# Fitting an antibody to a glutaredoxin family protein

The binder, an antibody Fv, covers a patch of helix and neighbouring strand on a glutaredoxin family protein from Gammaproteobacteria, where acidic side chains lie beside hydrophobic ones. All structures and outcomes here are computed, and none comes from an assay.

Target: MLPESHDRSRICVYTRPGCHLCELLIDELLPLIRGRLDLEVLNIDTRPDWTEKYGMRIPVVEYAGQTLCQYHLDAAAIRSVLRNLPGSQARRNVYTSPRL

Starting design: VH: DVQLQESGPSLVKPSQTLSLTCSVTGDSITKYRWSWIRKFPGNRLEYMGFVSPSGSTYYNPSLKSRISITRDTSKNQYYLDLNSVTTEDTATYYCANPGGPYWGQGTLVTVSA VL: DIVLTQSPATLSVTPGNSVSLSCRASQSVLNLLHWYQQKSHESPRLLIKYANQLESGIPSRFSGSGSGTDFTLSINSVETEDFGMYFCQQRIELPSTFGGGTKLEIK

Numbering runs sequentially along each chain, without an antibody numbering scheme. Binder residues are marked heavy or light.

At the start, heavy Tyr32 and Tyr102 rest against target His20, while heavy Arg33, light Lys49 and light Arg91 form salt bridges in the acidic patch of target Glu23 and Asp27. Each variant is built on, and compared with, the best design so far.

## Variant 1

Problem: Light Tyr50, in CDR-L2, hydrogen-bonds to target Glu23 and lies against Glu23, Ile26 and Val41. Light Leu54 grazes target Pro17. What does light Y50F/L54P do?

Solution: Predicted affinity falls sharply, and no reliable pose emerges. Removing the hydroxyl or constraining the loop with proline could each be responsible.

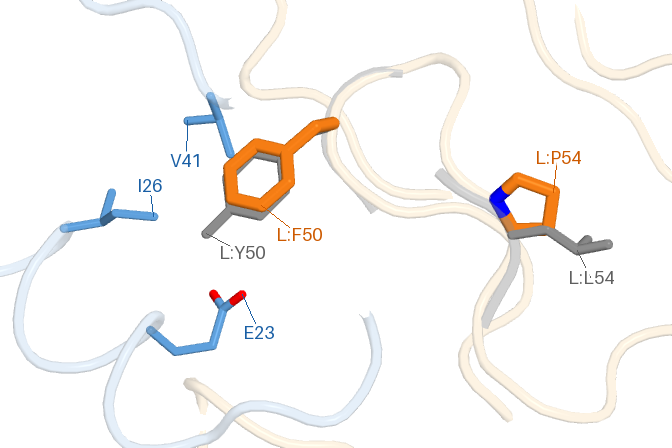
Light Y50F/L54P laid onto the earlier pose near target Glu23, Ile26 and Val41, with old side chains gray, new ones orange and target residues blue. These views use one predicted model apiece and draw its polar contacts as dashes; some don't hold up in repeat predictions, and the text doesn't count them.

## Variant 2

Problem: Heavy Gly99, in CDR-H3, skims target Glu23, and light Glu93, in CDR-L3, forms a salt bridge with target Arg34. How does heavy G99N/light E93T fare?

Solution: The modelled interface deteriorates badly, leaving the binder's placement uncertain. Crowding at the former glycine and loss of the charge pair are both plausible causes.

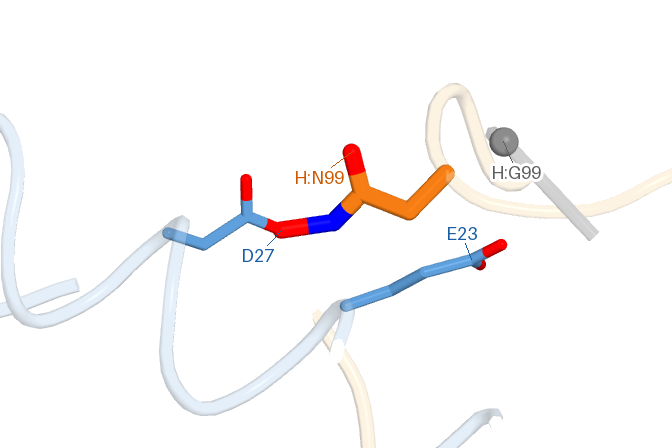
Heavy G99N with target Glu23 and Asp27.

## Variant 3

Problem: In CDR-L2, light Gln53 hydrogen-bonds to the backbone of target Val41 and touches Asn43, while light Ser56 makes no lasting contact. What follows from light Q53F/S56A?

Solution: Computed binding goes up greatly, and both substitutions are kept. Light Phe53 lies across target Val41, Leu42 and Asn43, while light Ala56 has no steady partner. Broad ring packing may outweigh the lost hydrogen bond, though this pair alone cannot assign the credit.

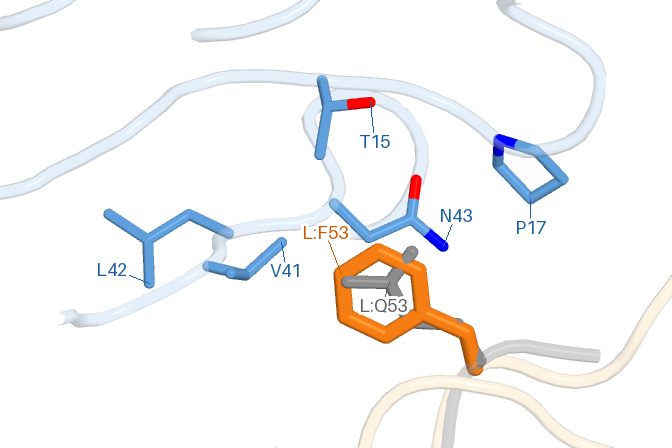
Light Q53F with target Pro17, Val41, Leu42 and Asn43.

## Variant 4

Problem: Light Ile92, in CDR-L3, only brushes target Leu30 and Arg34. Does light I92V matter?

Solution: Predicted affinity is essentially unchanged, so isoleucine stays. The valine's backbone hydrogen-bonds to target Arg34, with no evident net benefit.

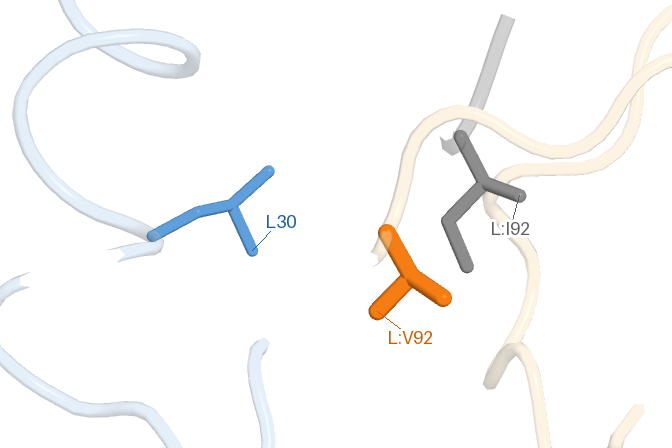
Light I92V with target Leu30.

## Variant 5

Problem: Light Tyr50 spans target Glu23, Ile26 and Val41, hydrogen-bonding to the glutamate. Light Y50T keeps a hydroxyl but removes the ring. What happens?

Solution: Computed binding drops steeply, without a dependable pose. Threonine is probably too short to reach the glutamate or cover the hydrophobic pair.

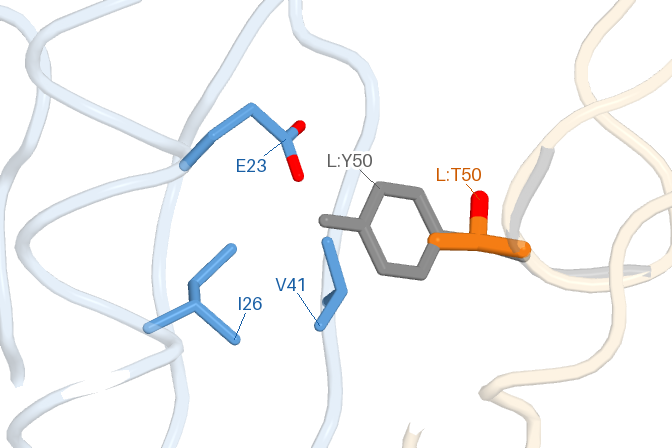
Light Y50T laid onto the earlier pose near target Glu23, Ile26 and Val41.

## Variant 6

Problem: Light Leu30, in CDR-L1, sits against Asp38 and Leu39 on the target's strand. What is the effect of light L30V?

Solution: The modelled interface improves, and valine is carried forward. It keeps both contacts and adds target Glu40. As the pose shifts, light Leu32 gains target Val41 and heavy Pro53 leaves target Leu24. The shorter side chain may let the loop settle closer to the strand.

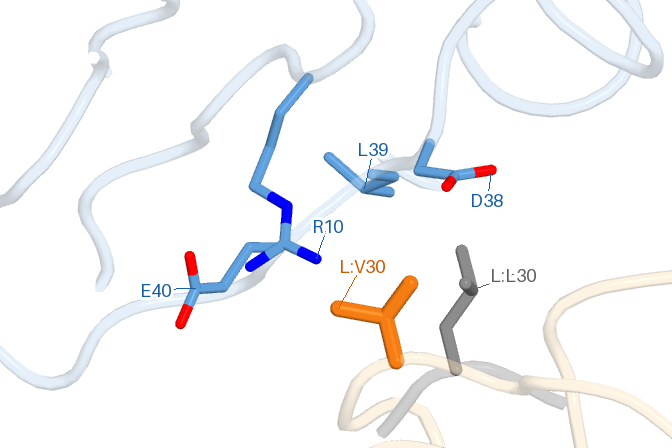
Light L30V with target Asp38, Leu39 and Glu40.

## Variant 7

Problem: Light Tyr50 now touches target Glu23 and Val41, retaining its hydrogen bond. How does the larger ring of light Y50W compare?

Solution: It is expected to reduce affinity. Tryptophan contacts target Ile26 and Val41 but loses Glu23. The pose moves, bringing light Phe53 against target Thr15 and Arg16 and taking light Val30 off target Leu39. Ring packing apparently replaces only part of what tyrosine offers.

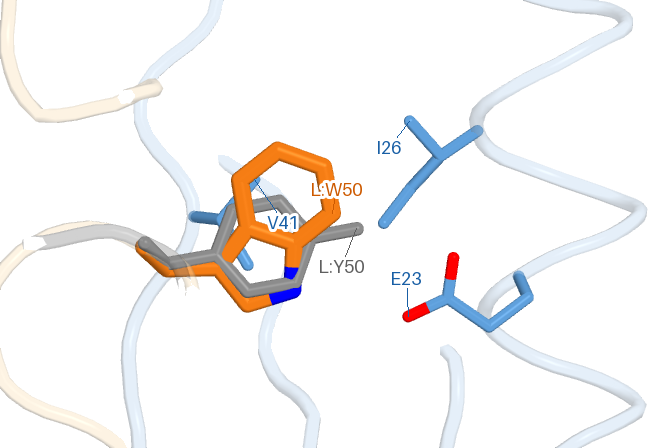
Light Y50W with target Glu23, Ile26 and Val41.

## Variant 8

Problem: Light Leu32, in CDR-L1, nestles against target Leu30, Leu39 and Val41. What comes of light L32P?

Solution: Predicted affinity falls. Proline retains only target Leu39, which light Ile92 now also contacts. Its compact ring likely leaves this hydrophobic patch less well covered.

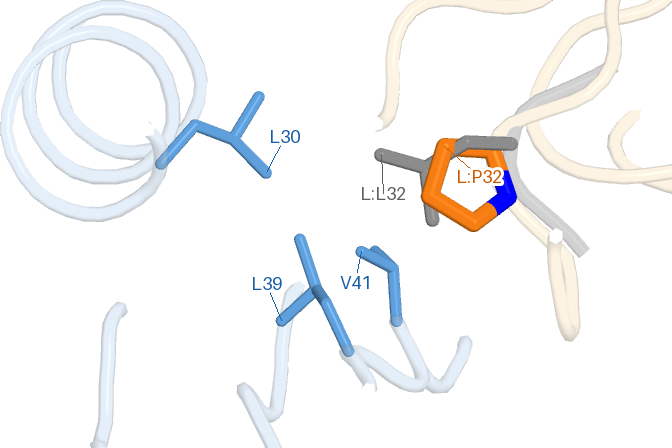
Light L32P with target Leu30, Leu39 and Val41.

## Variant 9

Problem: Light Asn31, in CDR-L1, touches target Val41 and hydrogen-bonds to its backbone. How does light N31S perform?

Solution: Computed binding goes down. Serine holds no steady contact, and in the shifted pose light Val30 loses target Asp38, Leu39 and Glu40, although contacts form elsewhere. The longer amide seems to tether this loop to the strand.

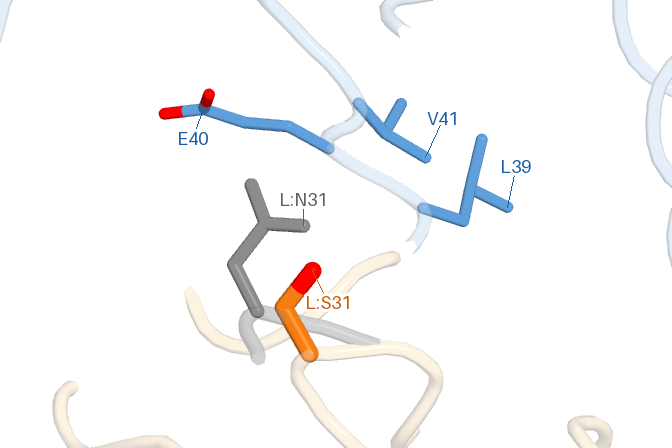
Light N31S with target Leu39, Glu40 and Val41.

## Variant 10

Problem: Light Phe53 now covers target Pro17, Val41, Leu42 and Asn43. What does adding a hydroxyl through light F53Y do?

Solution: The modelled interface deteriorates severely, and no trustworthy pose is found. The hydroxyl may lack room or a polar partner, but there are no contacts to confirm this.

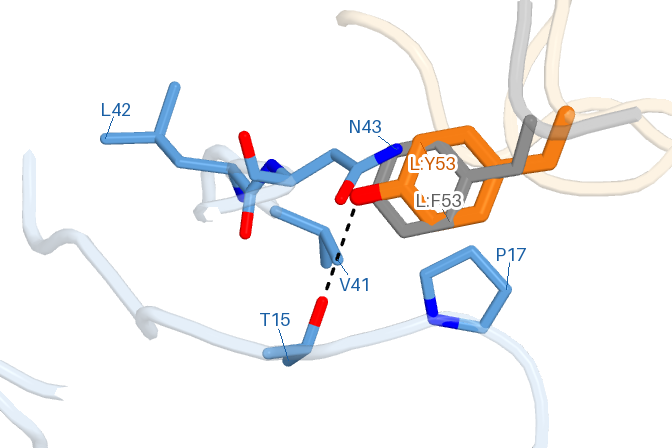
Light F53Y with target Pro17, Val41, Leu42 and Asn43.

## Variant 11

Problem: Light F53Q replaces the ring lying on target Pro17, Val41, Leu42 and Asn43 with the original glutamine, leaving light Ala56 in place. Which way does the prediction move?

Solution: Predicted affinity falls a long way. Glutamine touches only target Asn43 and does not recover its backbone hydrogen bond, and gains elsewhere fail to compensate. This isolates position 53 and supports crediting phenylalanine in variant 3.

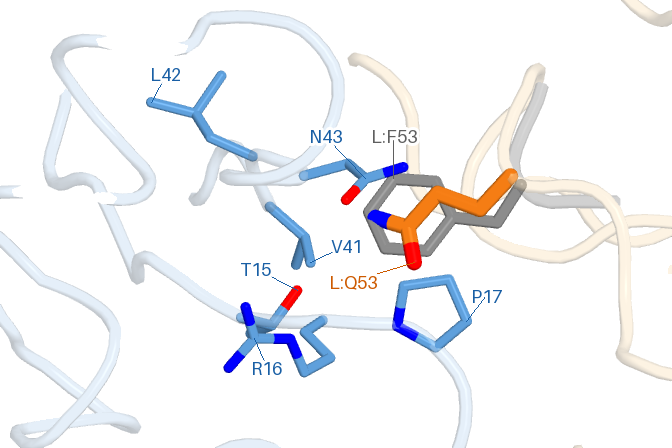
Light F53Q with target Pro17, Val41, Leu42 and Asn43.

## Variant 12

Problem: With light Val30 in place, light Ile92 lightly touches target Leu30 and Leu39. What does light I92V do in this setting?

Solution: This time it is expected to enhance affinity, and it is kept. Valine merely grazes target Leu30, and light Leu32 loses target Val41, so the contacts do not explain the gain. The contrast with variant 4 suggests that the effect depends on the surrounding design.

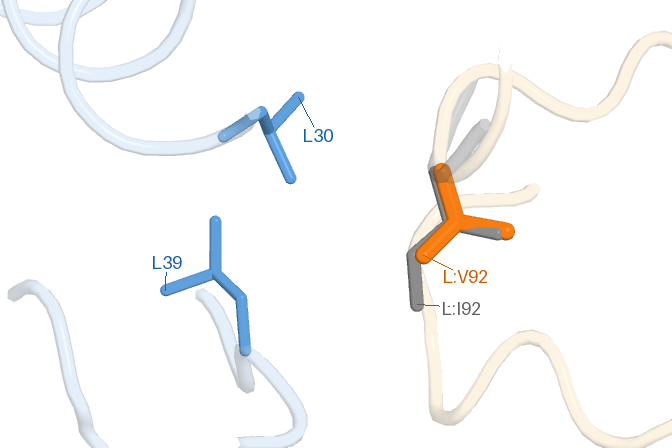
Light I92V with target Leu30 and Leu39.

## Variant 13

Problem: Heavy Arg33, in CDR-H1, lies against target Asp27 and forms a salt bridge with it. What results from heavy R33S?

Solution: Computed binding goes down. Serine has no lasting target contact, presumably lacking both the reach and the charge. A new contact between light Leu94 and target Arg34 does not make up for it.

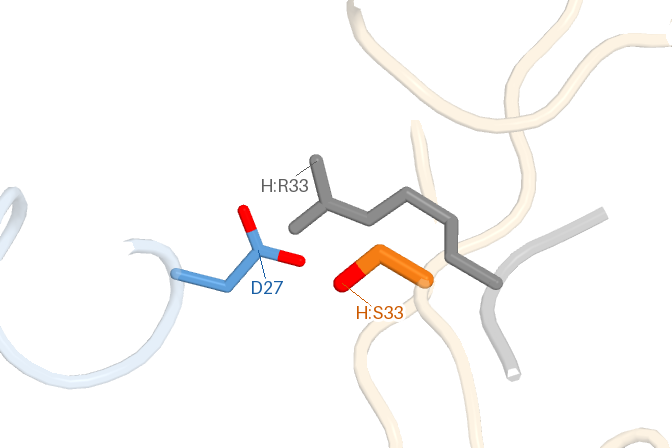
Heavy R33S with target Asp27.

## Variant 14

Problem: Light Val92 just reaches target Leu30. How is a negative charge received in light V92E?

Solution: Predicted affinity plunges, even though the glutamate's backbone hydrogen-bonds to target Arg34 and light Leu32 regains target Val41. No salt bridge forms, so an unpaired charge beside a hydrophobic residue may be the cost.

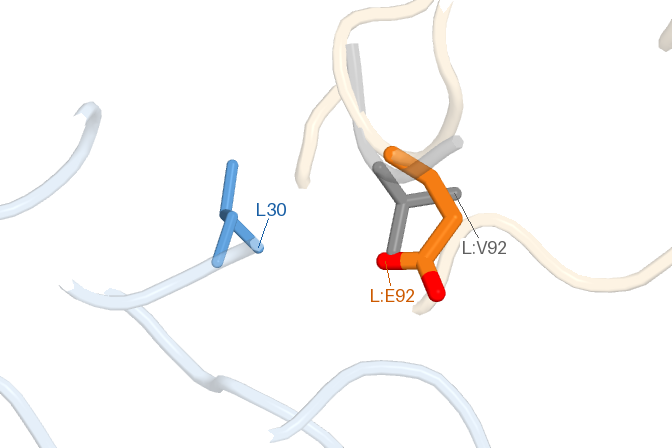
Light V92E with target Leu30.

## Variant 15

Problem: Light F53I puts a branched hydrophobic side chain where the ring meets target Pro17, Val41, Leu42 and Asn43. What is the result?

Solution: The modelled interface deteriorates greatly. Isoleucine keeps target Pro17 and Asn43 but misses Val41 and Leu42, while light Tyr50 picks up target Ile26. Hydrophobicity alone appears insufficient.

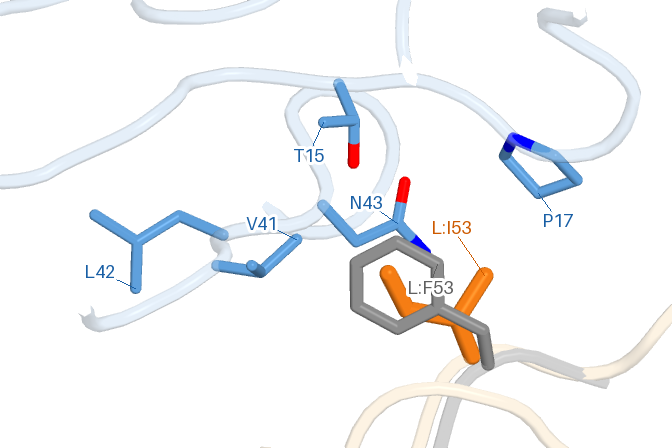
Light F53I with target Pro17, Val41, Leu42 and Asn43.

## Variant 16

Problem: Leucine branches farther from the backbone than isoleucine. How does light F53L fare on the ring's site of target Pro17, Val41, Leu42 and Asn43?

Solution: It is expected to reduce affinity substantially. Leucine also reaches only target Pro17 and Asn43. Light Val30 loses target Leu39, while heavy Arg33 gains a hydrogen bond to the backbone of target Asp27 and light Tyr50 gains target Ile26. The site seems to need a flat, nonpolar ring.

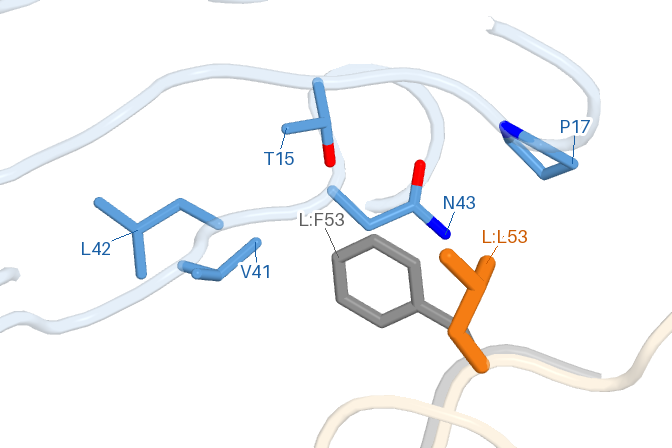
Light F53L with target Pro17, Val41, Leu42 and Asn43.

## Variant 17

Problem: Light Val30 rests on target Asp38, Leu39 and Glu40. What does the positive charge of light V30K bring?

Solution: Computed binding goes down sharply. Lysine forms a salt bridge with target Asp38 but gives up Leu39 and Glu40, and light Asn31 also loses target Glu40. Close fit to the strand probably matters more than this charge pair.

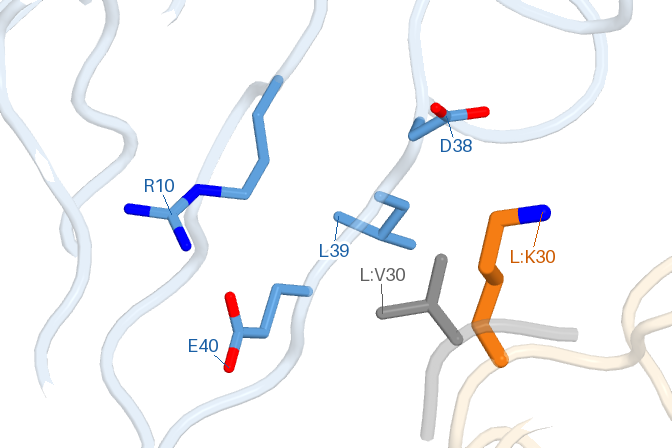
Light V30K with target Asp38, Leu39 and Glu40.

## What this target wants

The best design overall is variant 12, carrying light L30V/Q53F/S56A/I92V. Its modelled interface is confident, and its predicted affinity is far above the starting design's.

Final design: VH: DVQLQESGPSLVKPSQTLSLTCSVTGDSITKYRWSWIRKFPGNRLEYMGFVSPSGSTYYNPSLKSRISITRDTSKNQYYLDLNSVTTEDTATYYCANPGGPYWGQGTLVTVSA VL: DIVLTQSPATLSVTPGNSVSLSCRASQSVVNLLHWYQQKSHESPRLLIKYANFLEAGIPSRFSGSGSGTDFTLSINSVETEDFGMYFCQQRVELPSTFGGGTKLEIK

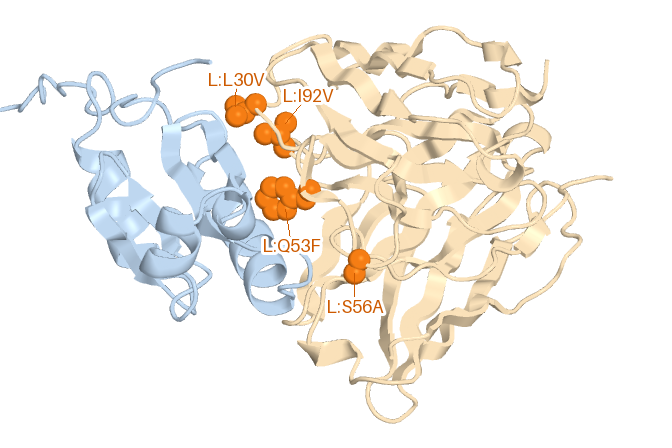
The whole final complex, with the target pale blue, the binder pale orange and side chains that differ from the start as orange spheres.

Along the target's strand, the predictions favor close packing: phenylalanine at light 53 across target Pro17 and Val41 to Asn43, compact valine at light 30, and asparagine at light 31 to bond with the backbone of target Val41. Leucine at light 32 covers target Leu30 and Leu39, and small, uncharged valine suits light 92.

On the helix, they favor tyrosine at light 50, combining packing with a hydrogen bond to target Glu23, and arginine at heavy 33 opposite target Asp27. Light Lys49 and Arg91 keep their salt bridges, and heavy Tyr32 and Tyr102 still meet target His20, though none of these is varied.

The predictions argue against every replacement tried for light Tyr50 or Phe53, against shortening light Asn31, light Leu32 or heavy Arg33, and against lysine at light 30 or glutamate at light 92. A new salt bridge or hydrogen bond is no guarantee of better computed binding, especially when it costs packing against the strand.